Biochemist: The target is a MoaD/ThiS family protein from Thermodesulfobacteriota, possibly just one domain of it: MNVQIMCREHQFPPGTKFRAVVELIRQRLAEEPMIKAIKAKTGQDHIVFVLNGRIIREPAYDQTELQEGDDIRWVHPYFGG

The starting binder is a nanobody: QVQLQESGGGLVQPGGSLRLSCIASGRTDSIYIMGWFRQVPGKERTFVSGIIWIGGTTYYVNSVKGRFTISRDRAKNTVYLQMNSLKPEDTAVYYCAALLRDAPYSYWGQGTQVTVSS

How does it sit?

Structural biologist: Every structure and binding effect here is computed, not measured. Numbering is sequential along each chain, not by an antibody scheme. The binder's framework residues Phe37, Phe47 and Trp108 cover the target's helical Pro33, Met34 and Ala37. CDR1 and CDR2 reach target Met34, Ile38, Lys41, His76 and Tyr78, while CDR3 meets target Glu32, Trp74 and His76. This design is our first reference.

Biochemist: What about the binder substitutions arginine 101 to tyrosine and alanine 103 to serine?

Structural biologist: In CDR3, Arg101 hydrogen-bonds backbone to backbone with target His76, and Ala103 grazes target Leu29 and Trp74. The pair ranks lower, with no reliable placement. Neither substitution can be singled out.

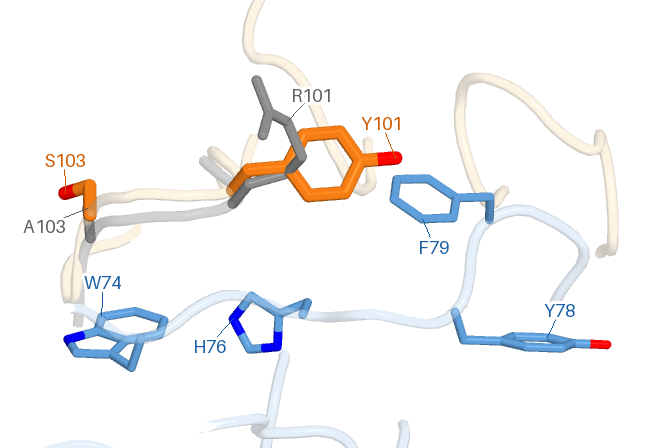
Arginine 101 to tyrosine and alanine 103 to serine near target Trp74 and His76, with old side chains gray, new ones orange and target residues blue. These views use one predicted model apiece and draw its polar contacts as dashes; the text goes by what most predictions agree on, which may be fewer bonds.

Biochemist: And proline 104 to methionine?

Structural biologist: Pro104 rests against target Trp74. Predicted affinity rises, and this becomes the reference. Met104 keeps that contact and adds the target's helical Arg28 and Leu29, while binder Ala103 gains a backbone hydrogen bond to target His76. A long, flexible, nonpolar side chain probably fills the space between helix and strand better.

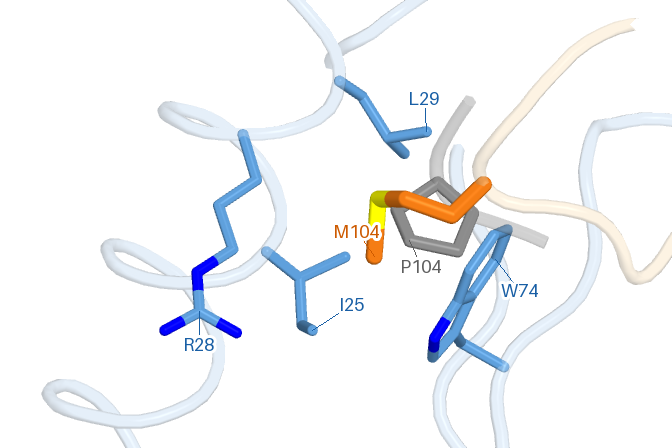
Proline 104 to methionine among target Ile25, Arg28, Leu29 and Trp74.

Biochemist: Isoleucine 54 to tyrosine, with leucine 100 to serine?

Structural biologist: Ile54, in CDR2, lies against target Tyr78 and Phe79, and Leu100 brushes target His76. Computed binding goes down. The binder moves, Tyr54 finds no lasting partner, and Ser100 only skims target Arg8. Losing the nonpolar contact with those rings may contribute.

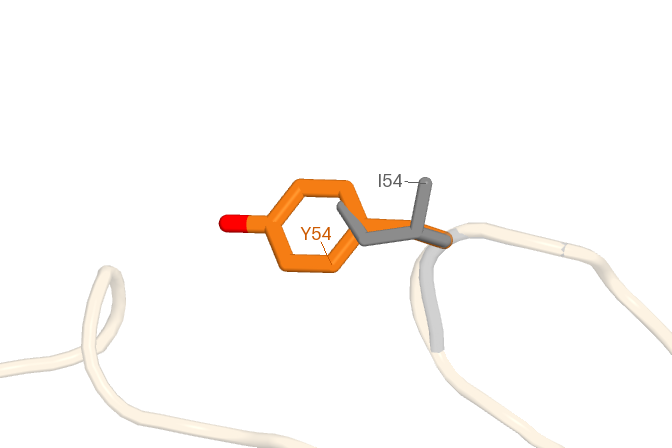
Isoleucine 54 to tyrosine, with no target residue near enough to draw.

Biochemist: How about glycine 35 to tyrosine and methionine 104 to serine?

Structural biologist: Gly35 just reaches target Met34, and Met104 lies against target Arg28, Leu29 and Trp74. The variant ranks far lower and cannot be docked with confidence. Crowding at 35 and lost nonpolar contact at 104 are both plausible.

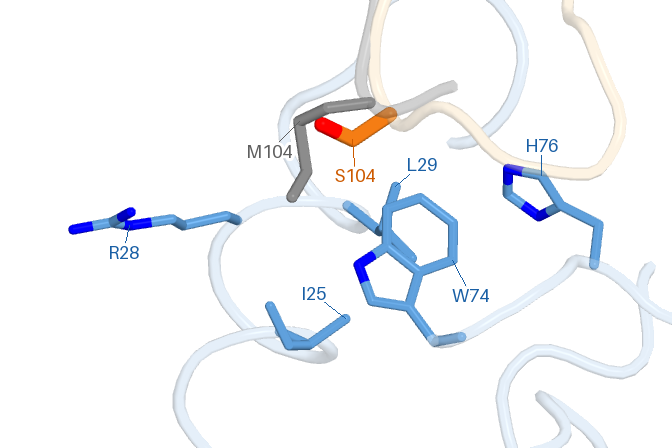
Methionine 104 to serine near target Arg28, Leu29 and Trp74.

Biochemist: Tyrosine 32 to aspartate, plus tyrosine 105 to tryptophan?

Structural biologist: Tyr32, in CDR1, leans on target His76, Pro77 and Gly80, while Tyr105 hardly meets target Glu32. Predicted affinity falls sharply. No dependable complex emerges to show which substitution matters.

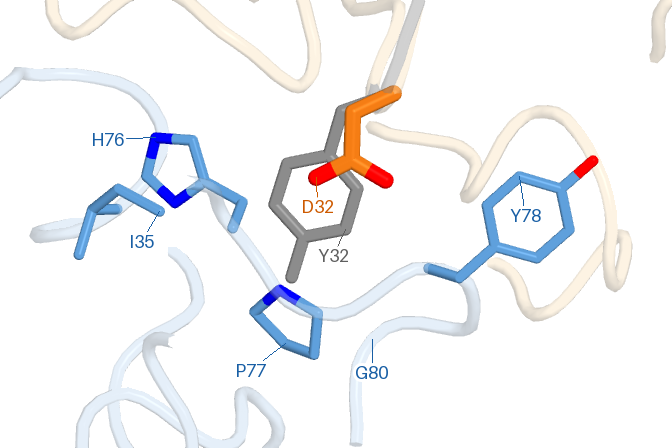
Tyrosine 32 to aspartate near target His76, Pro77 and Gly80.

Biochemist: What of glycine 35 to tryptophan with leucine 100 to isoleucine?

Structural biologist: They lightly touch target Met34 and His76, respectively. Computed binding goes far down, and the placement is uncertain. Tryptophan may not fit where glycine sat, though it is not isolated here.

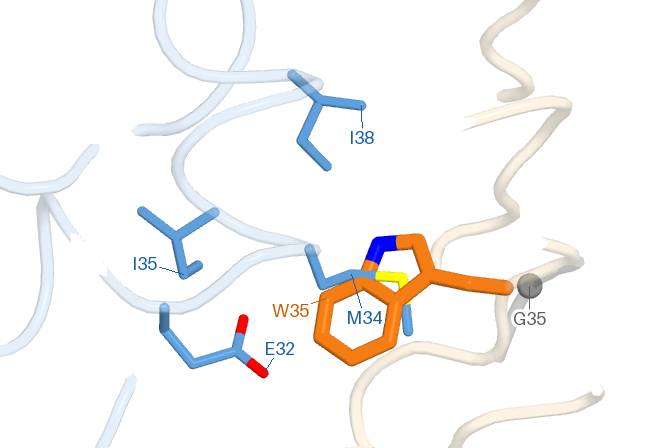
Glycine 35 to tryptophan near target Met34, Ile35 and Ile38.

Biochemist: Tyrosine 32 to serine and arginine 101 to glutamate?

Structural biologist: Tyr32 covers the target's His76 loop, where Arg101 makes its backbone bond and touches Tyr78. This ranks much lower, without a trustworthy pose. Removing the ring or reversing the charge could be responsible.

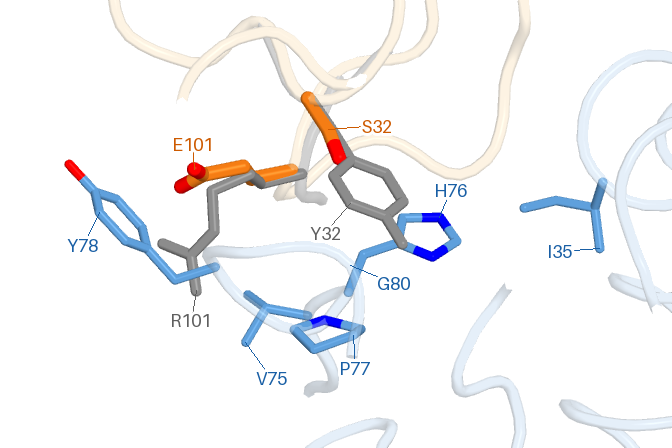
Tyrosine 32 to serine and arginine 101 to glutamate around target His76, Pro77 and Tyr78.

Biochemist: Tyrosine 32 to aspartate again, now with alanine 103 to arginine?

Structural biologist: Tyr32 sits on that same loop, and Ala103's backbone bonds to target His76. The pair ranks higher and becomes the reference. The binder repositions, with Asp32 touching target Trp74 and hydrogen-bonding to His76, and binder Ile33 and Ile52 also reaching that histidine. Arg103 lies near target Arg8, a like charge that explains no gain. The new hydrogen bond may help, but aspartate fared badly alongside Trp105, so context evidently matters.

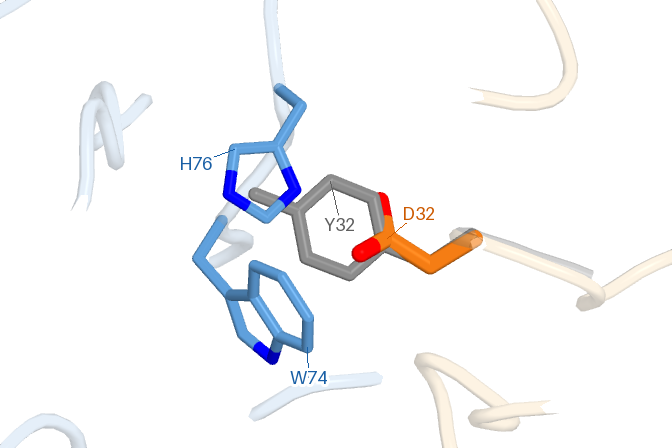
Tyrosine 32 to aspartate beside target Trp74 and His76.

Biochemist: What does serine 106 to histidine do?

Structural biologist: Ser106 hydrogen-bonds to target Glu32 through both backbone and side chain. Predicted affinity falls steeply, and the binder finds no convincing position. A small hydroxyl probably suits that carboxylate in a way the bulkier ring cannot.

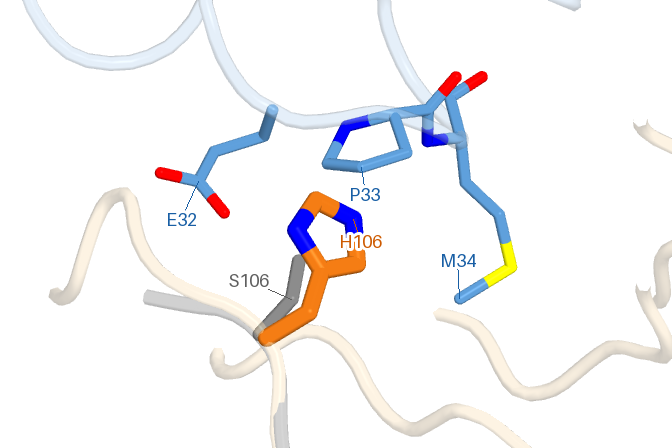
Serine 106 to histidine near target Glu32, Pro33 and Met34.

Biochemist: And glycine 35 to valine alone?

Structural biologist: Gly35 still only grazes target Met34. The design ranks far lower, with no reliable docking. Even a modest side chain seems too much, whether it crowds the target or the nanobody itself.

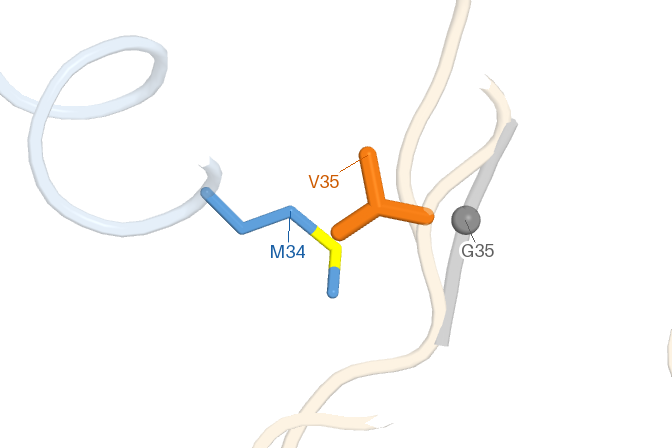
Glycine 35 to valine beside target Met34.

Biochemist: Isoleucine 52 to leucine, together with tyrosine 59 to phenylalanine?

Structural biologist: In CDR2, Ile52 touches target His76, and Tyr59 touches target Ile38 and Thr42. Computed binding goes up, making this the reference. Leu52 now spans target His76, Tyr78 and Phe79, and Phe59 meets target Met34, Ile38 and Phe79. Binder Asp32 also gains a bond to the His76 backbone. Together they likely make a better nonpolar cradle for Phe79, though the credit cannot be divided.

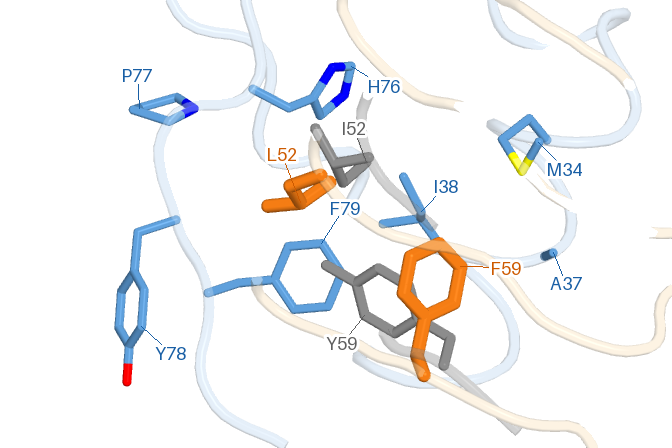
Isoleucine 52 to leucine and tyrosine 59 to phenylalanine near target Met34, Ile38, His76, Tyr78 and Phe79.

Biochemist: Glycine 35 to arginine, with leucine 52 to phenylalanine?

Structural biologist: Gly35 borders target Met34, and Leu52 nestles against target His76, Tyr78 and Phe79. Predicted affinity falls a long way, leaving the pose unresolved. Position 35 is the suspect, given the valine result, so phenylalanine at 52 remains hard to judge.

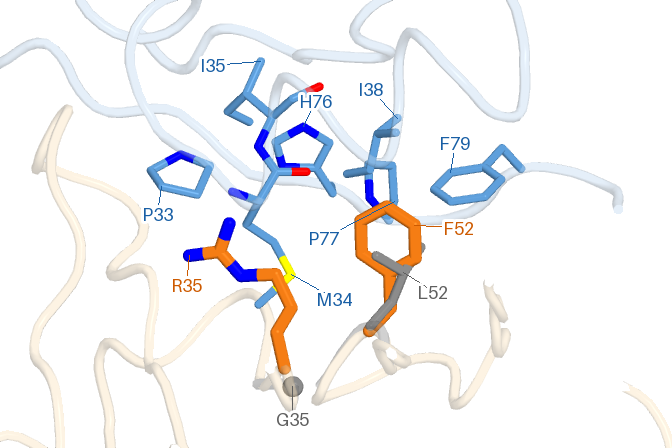
Glycine 35 to arginine and leucine 52 to phenylalanine near target Met34, His76 and Phe79.

Biochemist: Isoleucine 33 to leucine and methionine 104 to proline?

Structural biologist: Ile33 contacts target Met34 and His76, while Met104 now lies among target Met6, Ile25, Arg28, Leu29 and Trp74. The variant ranks far lower. Leu33 keeps its partners and adds target Ile38, but Pro104 retains only Leu29. The emptied pocket is the likelier cause.

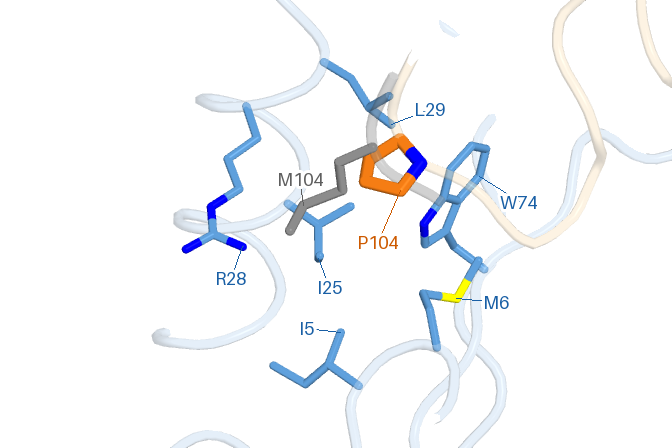
Methionine 104 to proline among target Met6, Ile25, Arg28, Leu29 and Trp74.

Biochemist: What if arginine 103 to serine accompanies methionine 104 to proline?

Structural biologist: Arg103 rests on target Met6, beside the pocket Met104 fills. Computed binding goes down heavily, with no credible placement. That fits a need for methionine's reach, although serine may add to the loss.

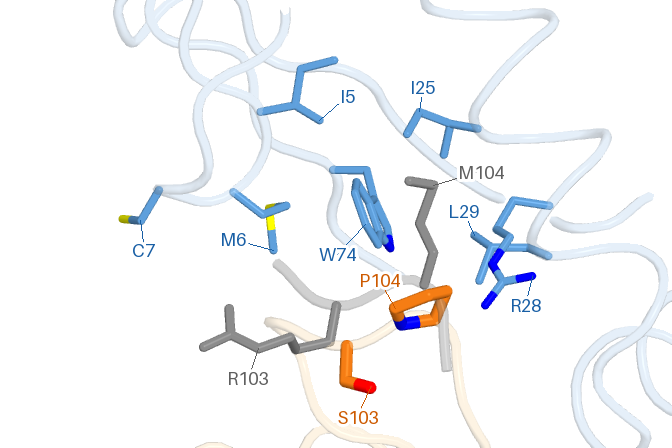
Arginine 103 to serine and methionine 104 to proline near target Met6, Leu29 and Trp74.

Biochemist: Arginine 101 to glycine, and arginine 103 to isoleucine?

Structural biologist: Arg101 now lies along target Trp74 and Val75, pairing with the Trp74 backbone, and Arg103 touches target Met6. This ranks much lower. Gly101 loses the pairing and only skims target Met6 and Trp74, Ile103 meets target Arg8, and binder Asp32 loses its bond to the His76 backbone. Glycine may leave CDR3 too flexible to hold against the strand.

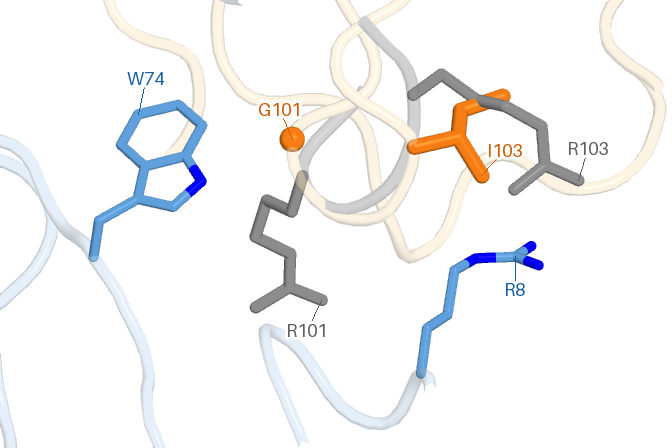
Arginine 101 to glycine and arginine 103 to isoleucine near target Arg8 and Trp74.

Biochemist: Isoleucine 54 to glycine, plus methionine 104 to tyrosine?

Structural biologist: Ile54 by now only brushes target Val75, whereas Met104 occupies its pocket. Predicted affinity falls sharply, and no pose is well supported. A rigid ring may fit that pocket poorly, though glycine could also loosen CDR2.

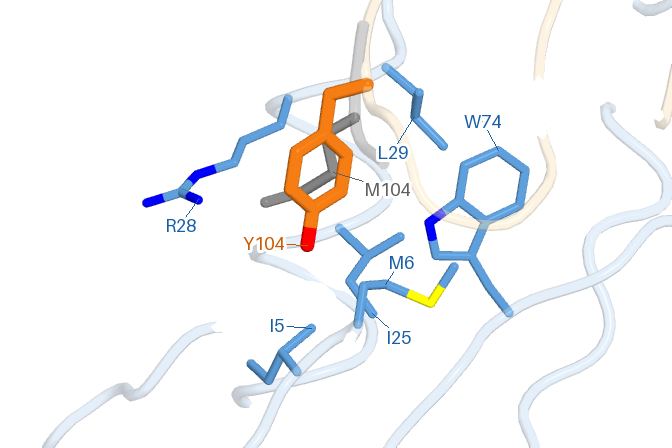
Methionine 104 to tyrosine among target Ile25, Arg28, Leu29 and Trp74.

Biochemist: What about aspartate 102 to valine?

Structural biologist: Asp102 forms a salt bridge with target Arg73. Computed binding goes down. Val102 touches target Met6 instead, and binder Asp32 again loses its bond to the His76 backbone. Nonpolar contact apparently cannot replace the charge pair.

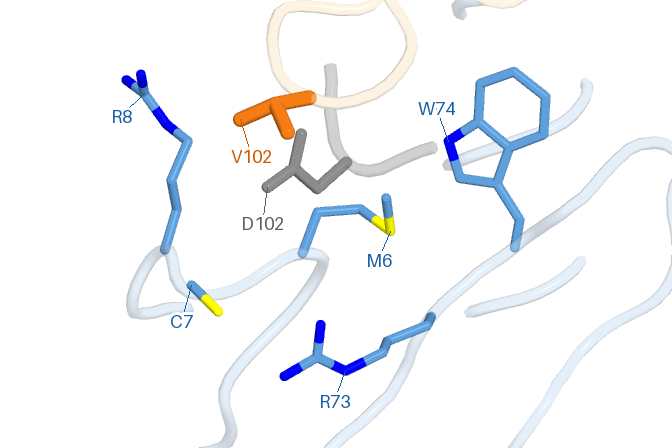
Aspartate 102 to valine near target Met6 and Arg73.

Biochemist: And leucine 52 to alanine?

Structural biologist: Leu52 bridges target His76, Tyr78 and Phe79. The design ranks lower. Ala52 keeps only Phe79, and binder Leu100 and Arg101 lose their backbone bonds to target Trp74. Leucine's bulk probably steadies the loop and the neighbouring strand pairing.

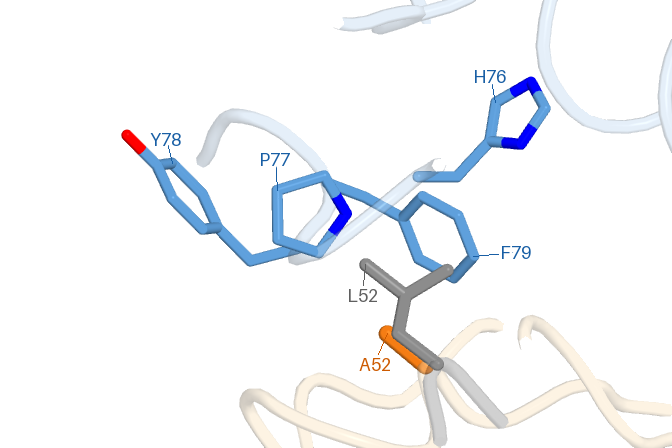
Leucine 52 to alanine beside target His76, Tyr78 and Phe79.

Biochemist: Which design is best overall?

Structural biologist: The reference from step eleven, carrying Asp32, Leu52, Phe59, Arg103 and Met104. It ranks far higher than the start, although its predicted interface is only moderately confident. Its sequence is: QVQLQESGGGLVQPGGSLRLSCIASGRTDSIDIMGWFRQVPGKERTFVSGILWIGGTTFYVNSVKGRFTISRDRAKNTVYLQMNSLKPEDTAVYYCAALLRDRMYSYWGQGTQVTVSS

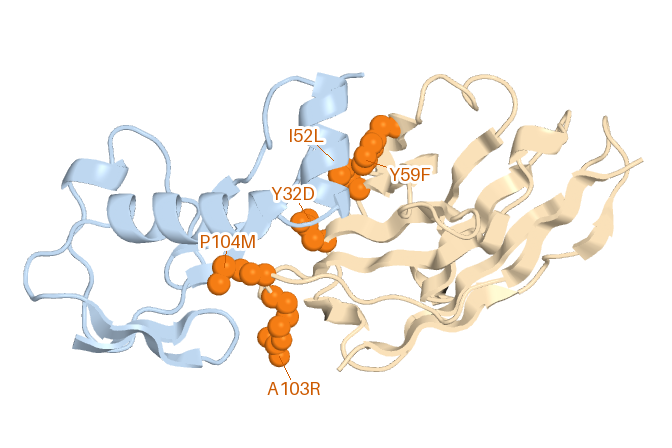
The whole final complex, with the target pale blue, the binder pale orange and side chains that differ from the start as orange spheres.

Biochemist: So what does this target want from a binder?

Structural biologist: The predictions favor a long, flexible, nonpolar residue at binder position 104, between target Leu29 and Trp74, and leucine at 52 with phenylalanine at 59 around target Phe79. They favor an acid at 102 for target Arg73, a small hydroxyl at 106 for target Glu32, and CDR3 backbone pairing with target Trp74. Aspartate at 32 suits target His76, at least alongside binder Arg103. The framework aromatics cover the target helix at Pro33, Met34 and Ala37. Avoid adding a side chain at binder position 35, shortening 52 or 104, enlarging 106 or removing the charge at 102. Replacing Arg101 also looks risky, though that evidence comes only from paired substitutions.